# Shaping a minibinder to a carboxymuconolactone decarboxylase family protein

A lone arginine stood out on the binding site of this target, a carboxymuconolactone decarboxylase family protein from Gammaproteobacteria. The rest of the largely helical surface mixed acidic and polar side chains with aliphatic and aromatic ones. Its partner was a helical minibinder of 78 residues.

Target sequence: MTQTEHLQLINEFETHYGYDSQYMRDLLKTSPSGYQKFSDMLPLARHNELLDAESYWVSKFAAMKVQDCGECLQLNVKMALESDIDTEIVVAAVKDPDSLSNDLRDLYDYSTSIAKNEASDNALTDRMKARFSKGQLLEIGLSVSTAALFPTIKRALGITKSCSIIDISI

Starting binder: SPEEVIERLRRLKREAEERAAEGLNPPRNRRRARFAQALIDLVEAGVDLPEARRLAIELLGPETDFMLSSEIFQEVFN

Co-folded model of the target and the binder:
Amino acid sequence: MTQTEHLQLINEFETHYGYDSQYMRDLLKTSPSGYQKFSDMLPLARHNELLDAESYWVSKFAAMKVQDCGECLQLNVKMALESDIDTEIVVAAVKDPDSLSNDLRDLYDYSTSIAKNEASDNALTDRMKARFSKGQLLEIGLSVSTAALFPTIKRALGITKSCSIIDISI
Amino acid sequence: SPEEVIERLRRLKREAEERAAEGLNPPRNRRRARFAQALIDLVEAGVDLPEARRLAIELLGPETDFMLSSEIFQEVFN
């Protein structure tokens, strides 16, 4: 893809989600080859073939909340609402995790522990391994790890705002 | 060329249909196949690929995942 084609996709993404994408344009200008690799991380972050939509997004939101980037969380809410997930699950994962079903709360807690690099309870880990295939656990890992990718770049640039400052609209 | 774009889109559509039939995220793969078909129709009608993507997003409306449209566009250029 040309630099002009990349710029056009960045501008359309920014317009569609209302998400400040200037750092993406800055990366493209600084390193076109680095931006090409970065652009492949967007579909990696959305890789979801074995997980159901609820499990994918609950794991993503748990990890996104650890990252404490309010604009990043708002972006992912908009993406989730374009997918096959009930709005009530999005509201619960983002604003009221205690209202999640027991299975989704387990996944929320497990994903939070992974994102924080904290030891999970052995019983919780055993329930996750009993419920999910290795392929599904790999997709949870991709969901959680890629939740950190974009906020971490933005923190290196000093351009994140805490979730406590940003009022998440659903 | 338009013919090369259409052939890549037909391959993407077939692959999405096959993955849906295999039970791999069937709703998302069916949306991928529908979006690929909308692009085929527009490119066959002489619309260039960037404009075809914008028109297909508008035509399919709520059935379109915006990120999916970008993924398909990038795959055609790879």

All structures and binding outcomes here were estimated by computation, and none was measured.

At the outset, the target's arginine, R46, formed a salt bridge with binder D65. Binder F66 and M67 shared the target's F13 and Y17, while F73 and F77, further along helix 4, lay against its N-terminal end. Binder arginines paired with the target's E12, E49 and D84. Each variant carried substitutions in the binder and was compared with the current lead, the best design up to that point.

## 1. P50->M/Q74->R

Binder P50, in helix 3, only grazed target Q8. Q74, in helix 4, rested on target M1 and hydrogen-bonded to S39. The predicted interface was better than that of the starting design, and the variant became the current lead.

M50 lay across target E5, Q8 and L9, and binder R53 also reached L9, whereas R74 merely brushed S39, L42 and P43. The long, flexible methionine plausibly covered surface that proline could not reach, although neither substitution was tested alone.

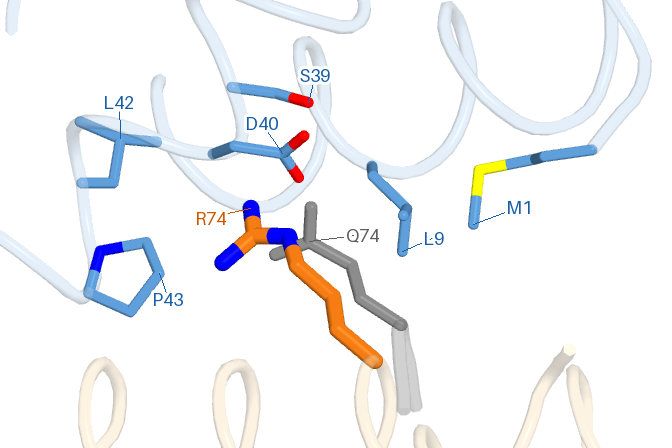
Q74->R near target M1, L9, S39, D40, L42 and P43, with the old side chain gray, the new one orange and target residues blue. In every panel, a dashed line is a polar contact in that particular model; the text goes by what most predictions agree on, which may be fewer bonds.

## 2. R31->K

In helix 2, R31 formed a salt bridge with target D84 and a hydrogen bond to the backbone of E82. The substitution was thought to leave the binder better able to bind, and it was carried forward.

Lysine kept both interactions, and binder R74 gained a hydrogen bond to the backbone of target S39. A compact ammonium group may have suited this acidic edge, but the local contacts did not explain the gain.

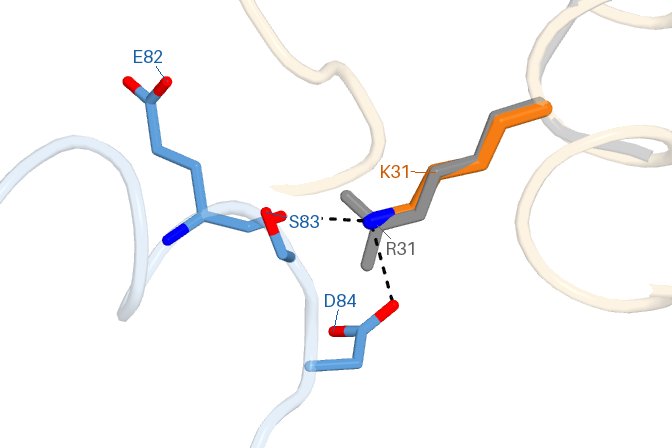
R31->K beside target E82, S83 and D84.

## 3. F35->L

F35, also in helix 2, had no lasting contact with the target. Predicted affinity fell with leucine there, and the lead was retained.

L35 likewise stayed clear of the target. Binder N25 and F73 gained contacts, but R28 and R74 lost hydrogen bonds to the target's backbone, and R32 lost a salt bridge with target E49. The smaller side chain may have altered the binder's internal packing.

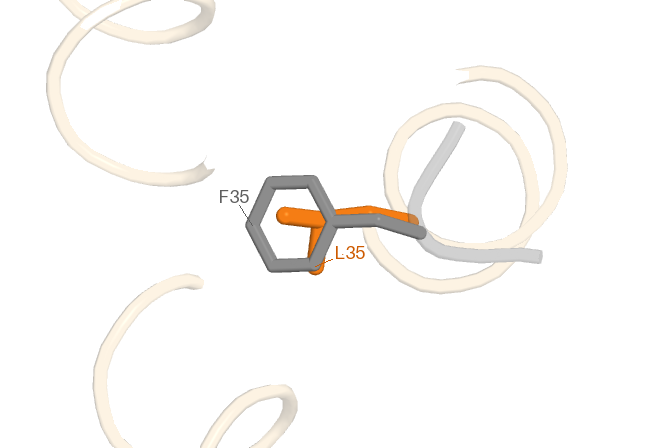
F35->L, with no target residue near enough to draw.

## 4. F77->K

Near the end of helix 4, F77 rested against target M1 and E5. Expected affinity was severely compromised, and the variant was set aside.

No reliable bound arrangement emerged, so the lysine's contacts could not be assigned. This version of the binder may have depended on the ring to cover the target's N-terminal end.

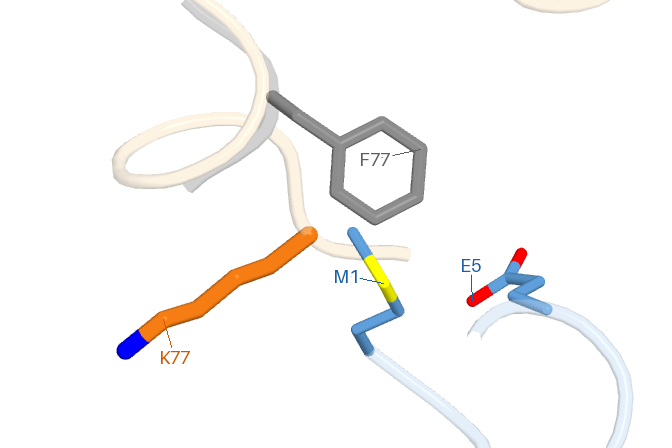
F77->K near target M1 and E5, with the variant superimposed on the earlier design's pose.

## 5. P2->R/V47->I

Neither P2, in helix 1, nor V47, in a loop, touched the target consistently. With both replaced, the binder was predicted to bind worse, and neither change was kept.

The new side chains also stayed off the interface. Binder N25 engaged target N48 and E49 more closely, while R28, R32 and R74 lost the same polar contacts as in variant 3. The effect was presumably indirect and could not be assigned to either substitution.

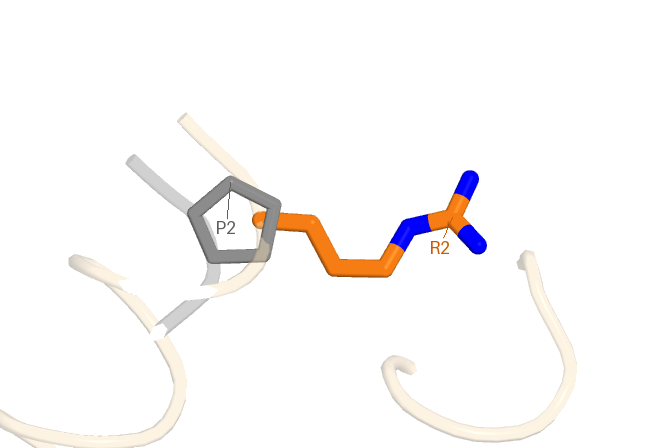
P2->R, with no target residue within drawing range.

## 6. R28->K

R28, in helix 2, hydrogen-bonded to the backbone of target R46, close to that residue's own positive charge. The modelled interface was about as good as the current lead's, which stayed in place.

K28 preserved that bond, added another to target N48 and formed a salt bridge with E49, while binder R74 lost its bond to S39. Exposed polar contacts compete with water, which may explain why the additions brought no net benefit.

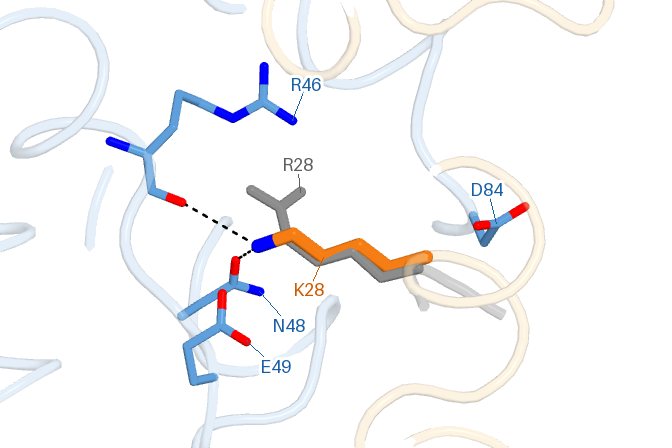
R28->K among target R46, N48, E49 and D84.

## 7. R28->K/I57->F

The substitution of R28, which bonded to the backbone of target R46, was now paired with one at I57, a helix 3 residue without regular target contact. The pair was thought to leave the binder less able to bind and was not adopted.

F57 reached target H16, and binder F73 gained M1. K28 held only its backbone bond, and R74 again lost its bond to S39. Since R28->K alone had been neutral, the phenylalanine or the pairing probably bore the cost, despite the added ring contact.

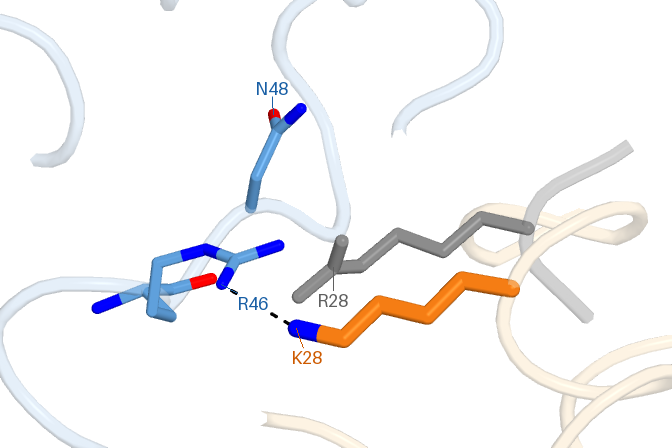
R28->K next to target R46 and N48.

## 8. V47->I/I57->F/G61->S/F77->K

Loop residues V47 and G61 and helix 3 residue I57 made no persistent target contact, while F77 lay on target M1 and E5. Predicted affinity increased, and all four substitutions entered the current lead.

K77 lay along target M1 and formed a salt bridge with E5, an arrangement suited to lysine's hydrocarbon stem and charged tip. F57 met target H16, while I47 and S61 remained out of contact. Binder N25 gained hydrogen bonds to target N48 and E49, and R54 a salt bridge with E12, although R28, K31 and R32 each lost a polar contact.

Three of these substitutions had appeared in poorer variants, F77->K on its own. Their value therefore seemed to depend on context. Serine may have steadied the loop before helix 4, but no variant isolated it.

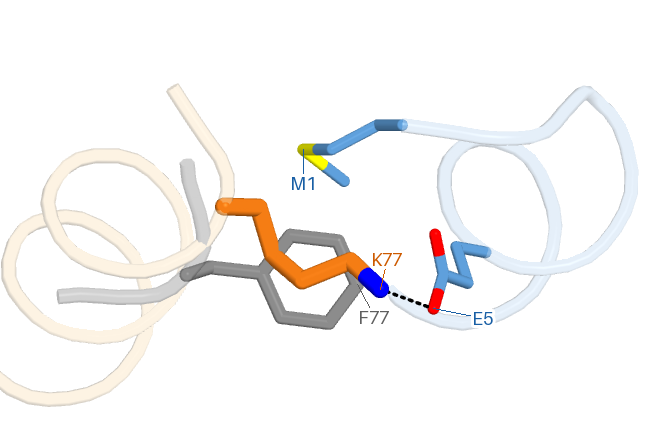
F77->K alongside target M1 and E5.

## 9. R53->H/F66->Y

R53, in helix 3, leaned on target L9 and paired with E12. F66, in helix 4, nestled among target E12, F13, H16 and Y17. Expected affinity was heavily compromised, so the lead stood.

H53 scarcely reached L9 or E12, and its salt bridge was gone. Y66 kept the ring contacts and added hydrogen bonds to E12 and the backbone of L9, but binder M50 and R54 lost some packing. Either the shorter, mostly neutral histidine or the cost of burying a hydroxyl could have been responsible.

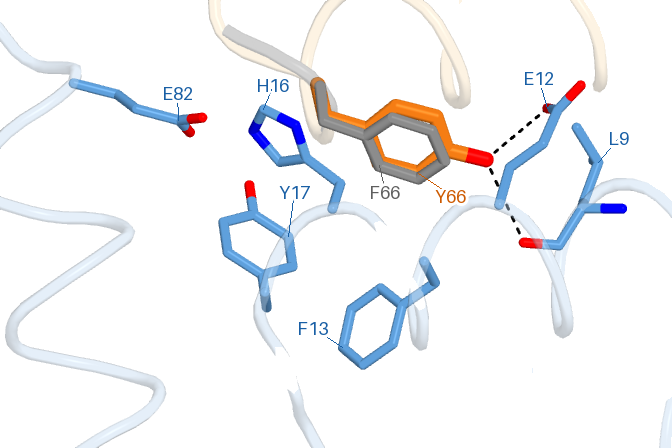
F66->Y amid target L9, E12, F13, H16, Y17 and E82.

## 10. V5->T/K31->R/M50->F/R74->K

V5, in helix 1, lay off the interface, and K31 paired with target D84. M50 covered target E5, Q8 and L9, while R74 by now rested on M1 and L9. With these four substitutions the binder was predicted to bind worse, and none was retained.

T5 made no contact, and R31 and F50 kept their predecessors' partners. K74 held M1 and bonded to the backbone of S39 but left L9. Binder S70 also lost L9, and F73 lost E5. Thinner coverage of the target's first helix may have contributed, as may the reversal of the favorable R31->K.

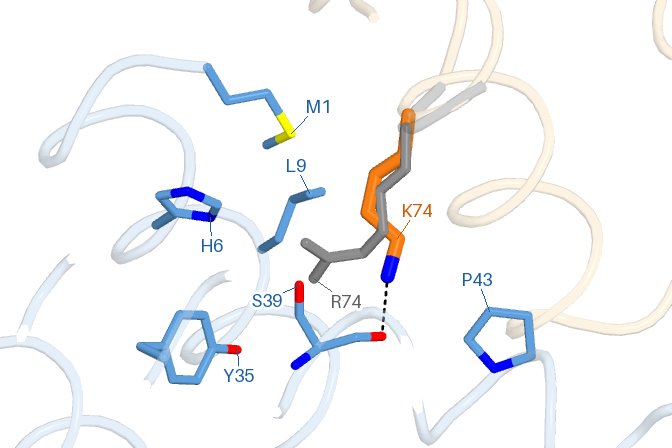
R74->K near target M1, H6, L9, Y35, S39 and P43.

## 11. M50->F/F66->L

M50 spanned target E5, Q8 and L9, and F66 contacted E12, F13, H16 and Y17. The predicted interface was far worse than that of the current lead, which was kept.

F50 no longer reached E5, and L66 lost F13. Binder R54 and S70 also gave up packing on target E12 and L9, respectively. Leucine probably filled the aromatic cluster less well than a flat ring, though the rigid phenylalanine at position 50 may have shared the blame.

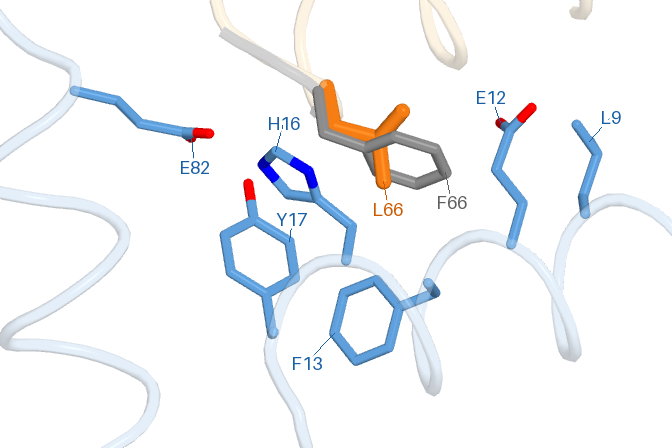
F66->L surrounded by target L9, E12, F13, H16, Y17 and E82.

## 12. N25->F/M50->I/R53->E/R54->Y

Loop residue N25 hydrogen-bonded to target N48 and the backbone of E49. M50 covered target E5, Q8 and L9, and both R53 and R54 formed salt bridges with E12. The variant was thought to be far less able to bind and was dropped.

The complex could not be modelled with confidence. The substitutions removed a hydrogen-bonding amide and both positive partners of E12, and put a negative charge in place of one of them. Repulsion was a plausible cause, but the four effects could not be separated.

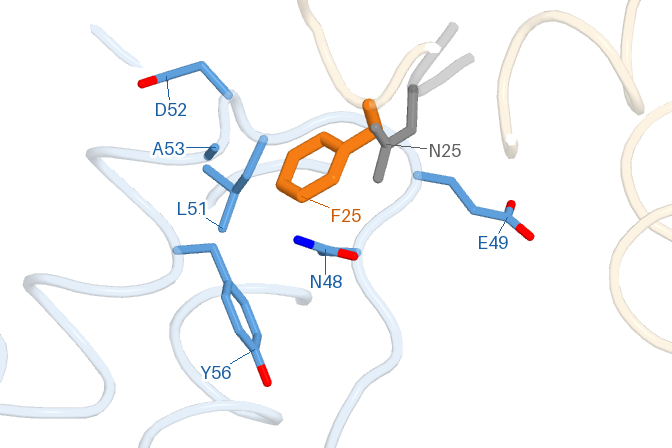
N25->F near target N48, E49, L51, D52, A53 and Y56.

## 13. F73->M

F73, in helix 4, lay over target M1, E5 and L9. Computed affinity decreased with methionine, so phenylalanine stayed.

M73 made only glancing contact with L9. Neighboring S70 and R74 lost their packing on target L9 and M1, respectively, and R54 lost its salt bridge with E12. The broad ring appeared to seat this part of the binder in a way that a slender, flexible chain could not.

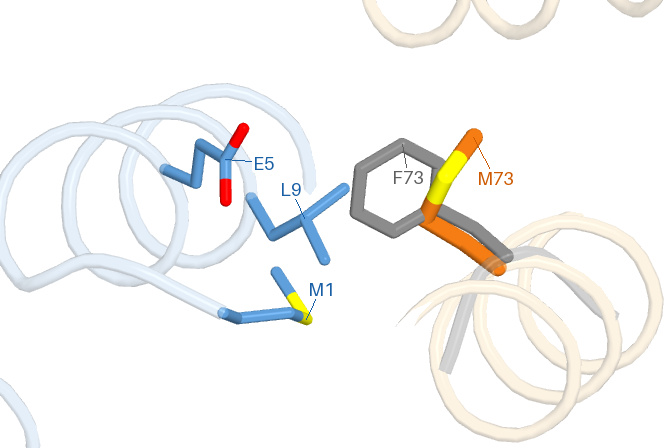
F73->M facing target M1, E5 and L9.

## 14. E22->A

E22, in helix 1, had no stable partner on the target. Expected affinity was essentially unaltered, and the lead did not change.

A22 made no contact either, and the interface stayed as it was. The glutamate's charge seemed dispensable, even opposite a largely acidic site.

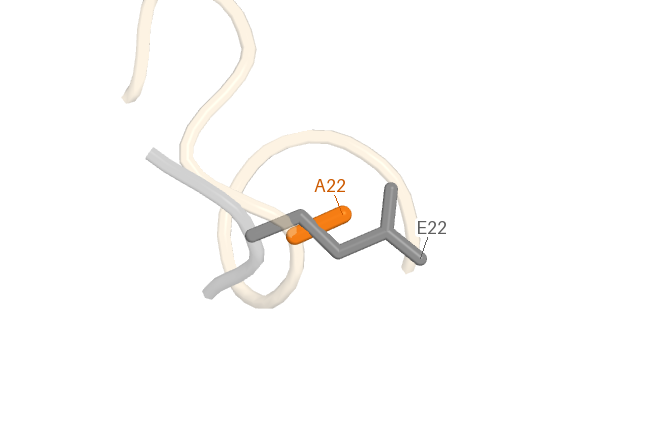
E22->A, with no target residue close enough to show.

## 15. R28->K

In the current lead, R28 sat near the like charge of target R46 without its former backbone bond. With lysine there, the binder was predicted to bind about equally well, and the substitution was not kept.

K28 restored the bond but remained near the positive charge. Binder M67 gained packing on R46, and E71 a salt bridge with it. As in variant 6, extra contacts in this region apparently counted for little.

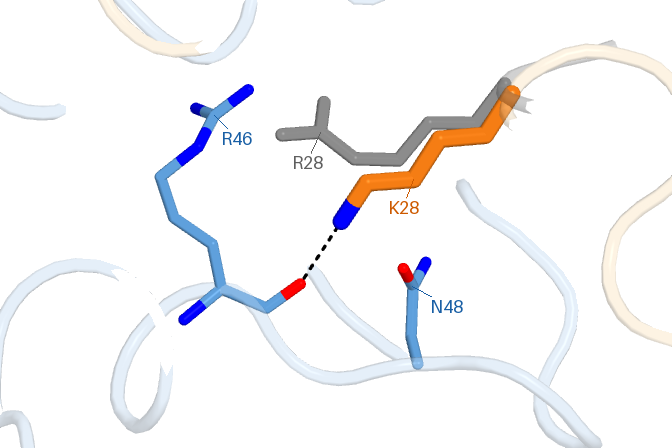
R28->K beside target R46 and N48.

## 16. R28->K/E58->A

R28, close to target R46, was replaced together with E58, a helix 3 residue that did not engage the target. The modelled interface roughly matched that of the current lead, which was retained.

K28 bonded to the backbone of R46, now without the close approach of like charges, and binder M67 and E71 again reached R46. A58 made no contact, suggesting that its position contributed little to recognition.

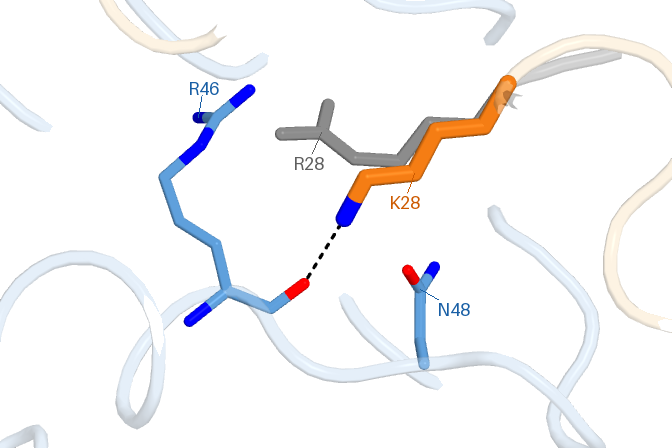
R28->K, in the variant carrying E58->A, near target R46 and N48.

## 17. L12->V/R28->K

Binder L12, in helix 1, lay away from the target, while R28 flanked target R46. The variant was thought to be about as able to bind as the current lead and did not replace it.

V12 stayed out of contact. K28, M67 and E71 engaged R46 as in variant 15, and binder R74 gained packing on target S39. The binder seemed to tolerate the smaller side chain in helix 1 without benefiting from it.

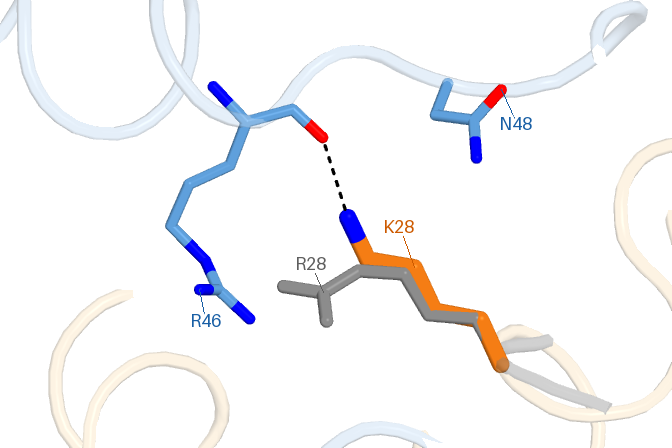
R28->K, in the variant carrying L12->V, near target R46 and N48.

## What the predictions favored

The best design was variant 8, which carried R31->K/V47->I/P50->M/I57->F/G61->S/Q74->R/F77->K relative to the start. Its interface was modelled with confidence, and it was predicted to bind far better than the starting binder.

Final binder: SPEEVIERLRRLKREAEERAAEGLNPPRNRKRARFAQALIDLVEAGIDLMEARRLAFELLSPETDFMLSSEIFREVKN

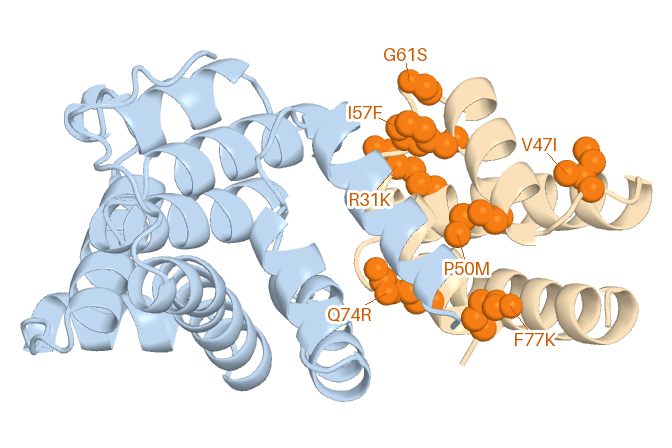
The final complex, with the target pale blue, the binder pale orange and side chains that differ from the start as orange spheres.

The predictions favored broad coverage of the target's first helix and N-terminus by binder helices 3 and 4. The clearest preference was for phenylalanine at binder position 73, over target M1, E5 and L9. Phenylalanine at 66, beside M67, suited the cluster of target F13, H16 and Y17, and flexible methionine at 50 suited E5, Q8 and L9, although both inferences rested on combined substitutions.

Around this core, the favored design met the target's acids with positive side chains: R53 and R54 at E12, R19 at E49, and lysine in preference to arginine at 31 for D84. Binder D65 paired with target R46, and the amide of N25 bonded to N48. Position 28 accepted either arginine or lysine. K77 at target E5 and F57 at H16 were favorable only as part of a set that included I47 and S61.

The predictions argued against shrinking the rings at binder positions 35 and 73, or introducing K77 alone. They also disfavored combinations that replaced F66 or withdrew positive charge from target E12. Extra polar contacts around target R46 offered no predicted gain in themselves.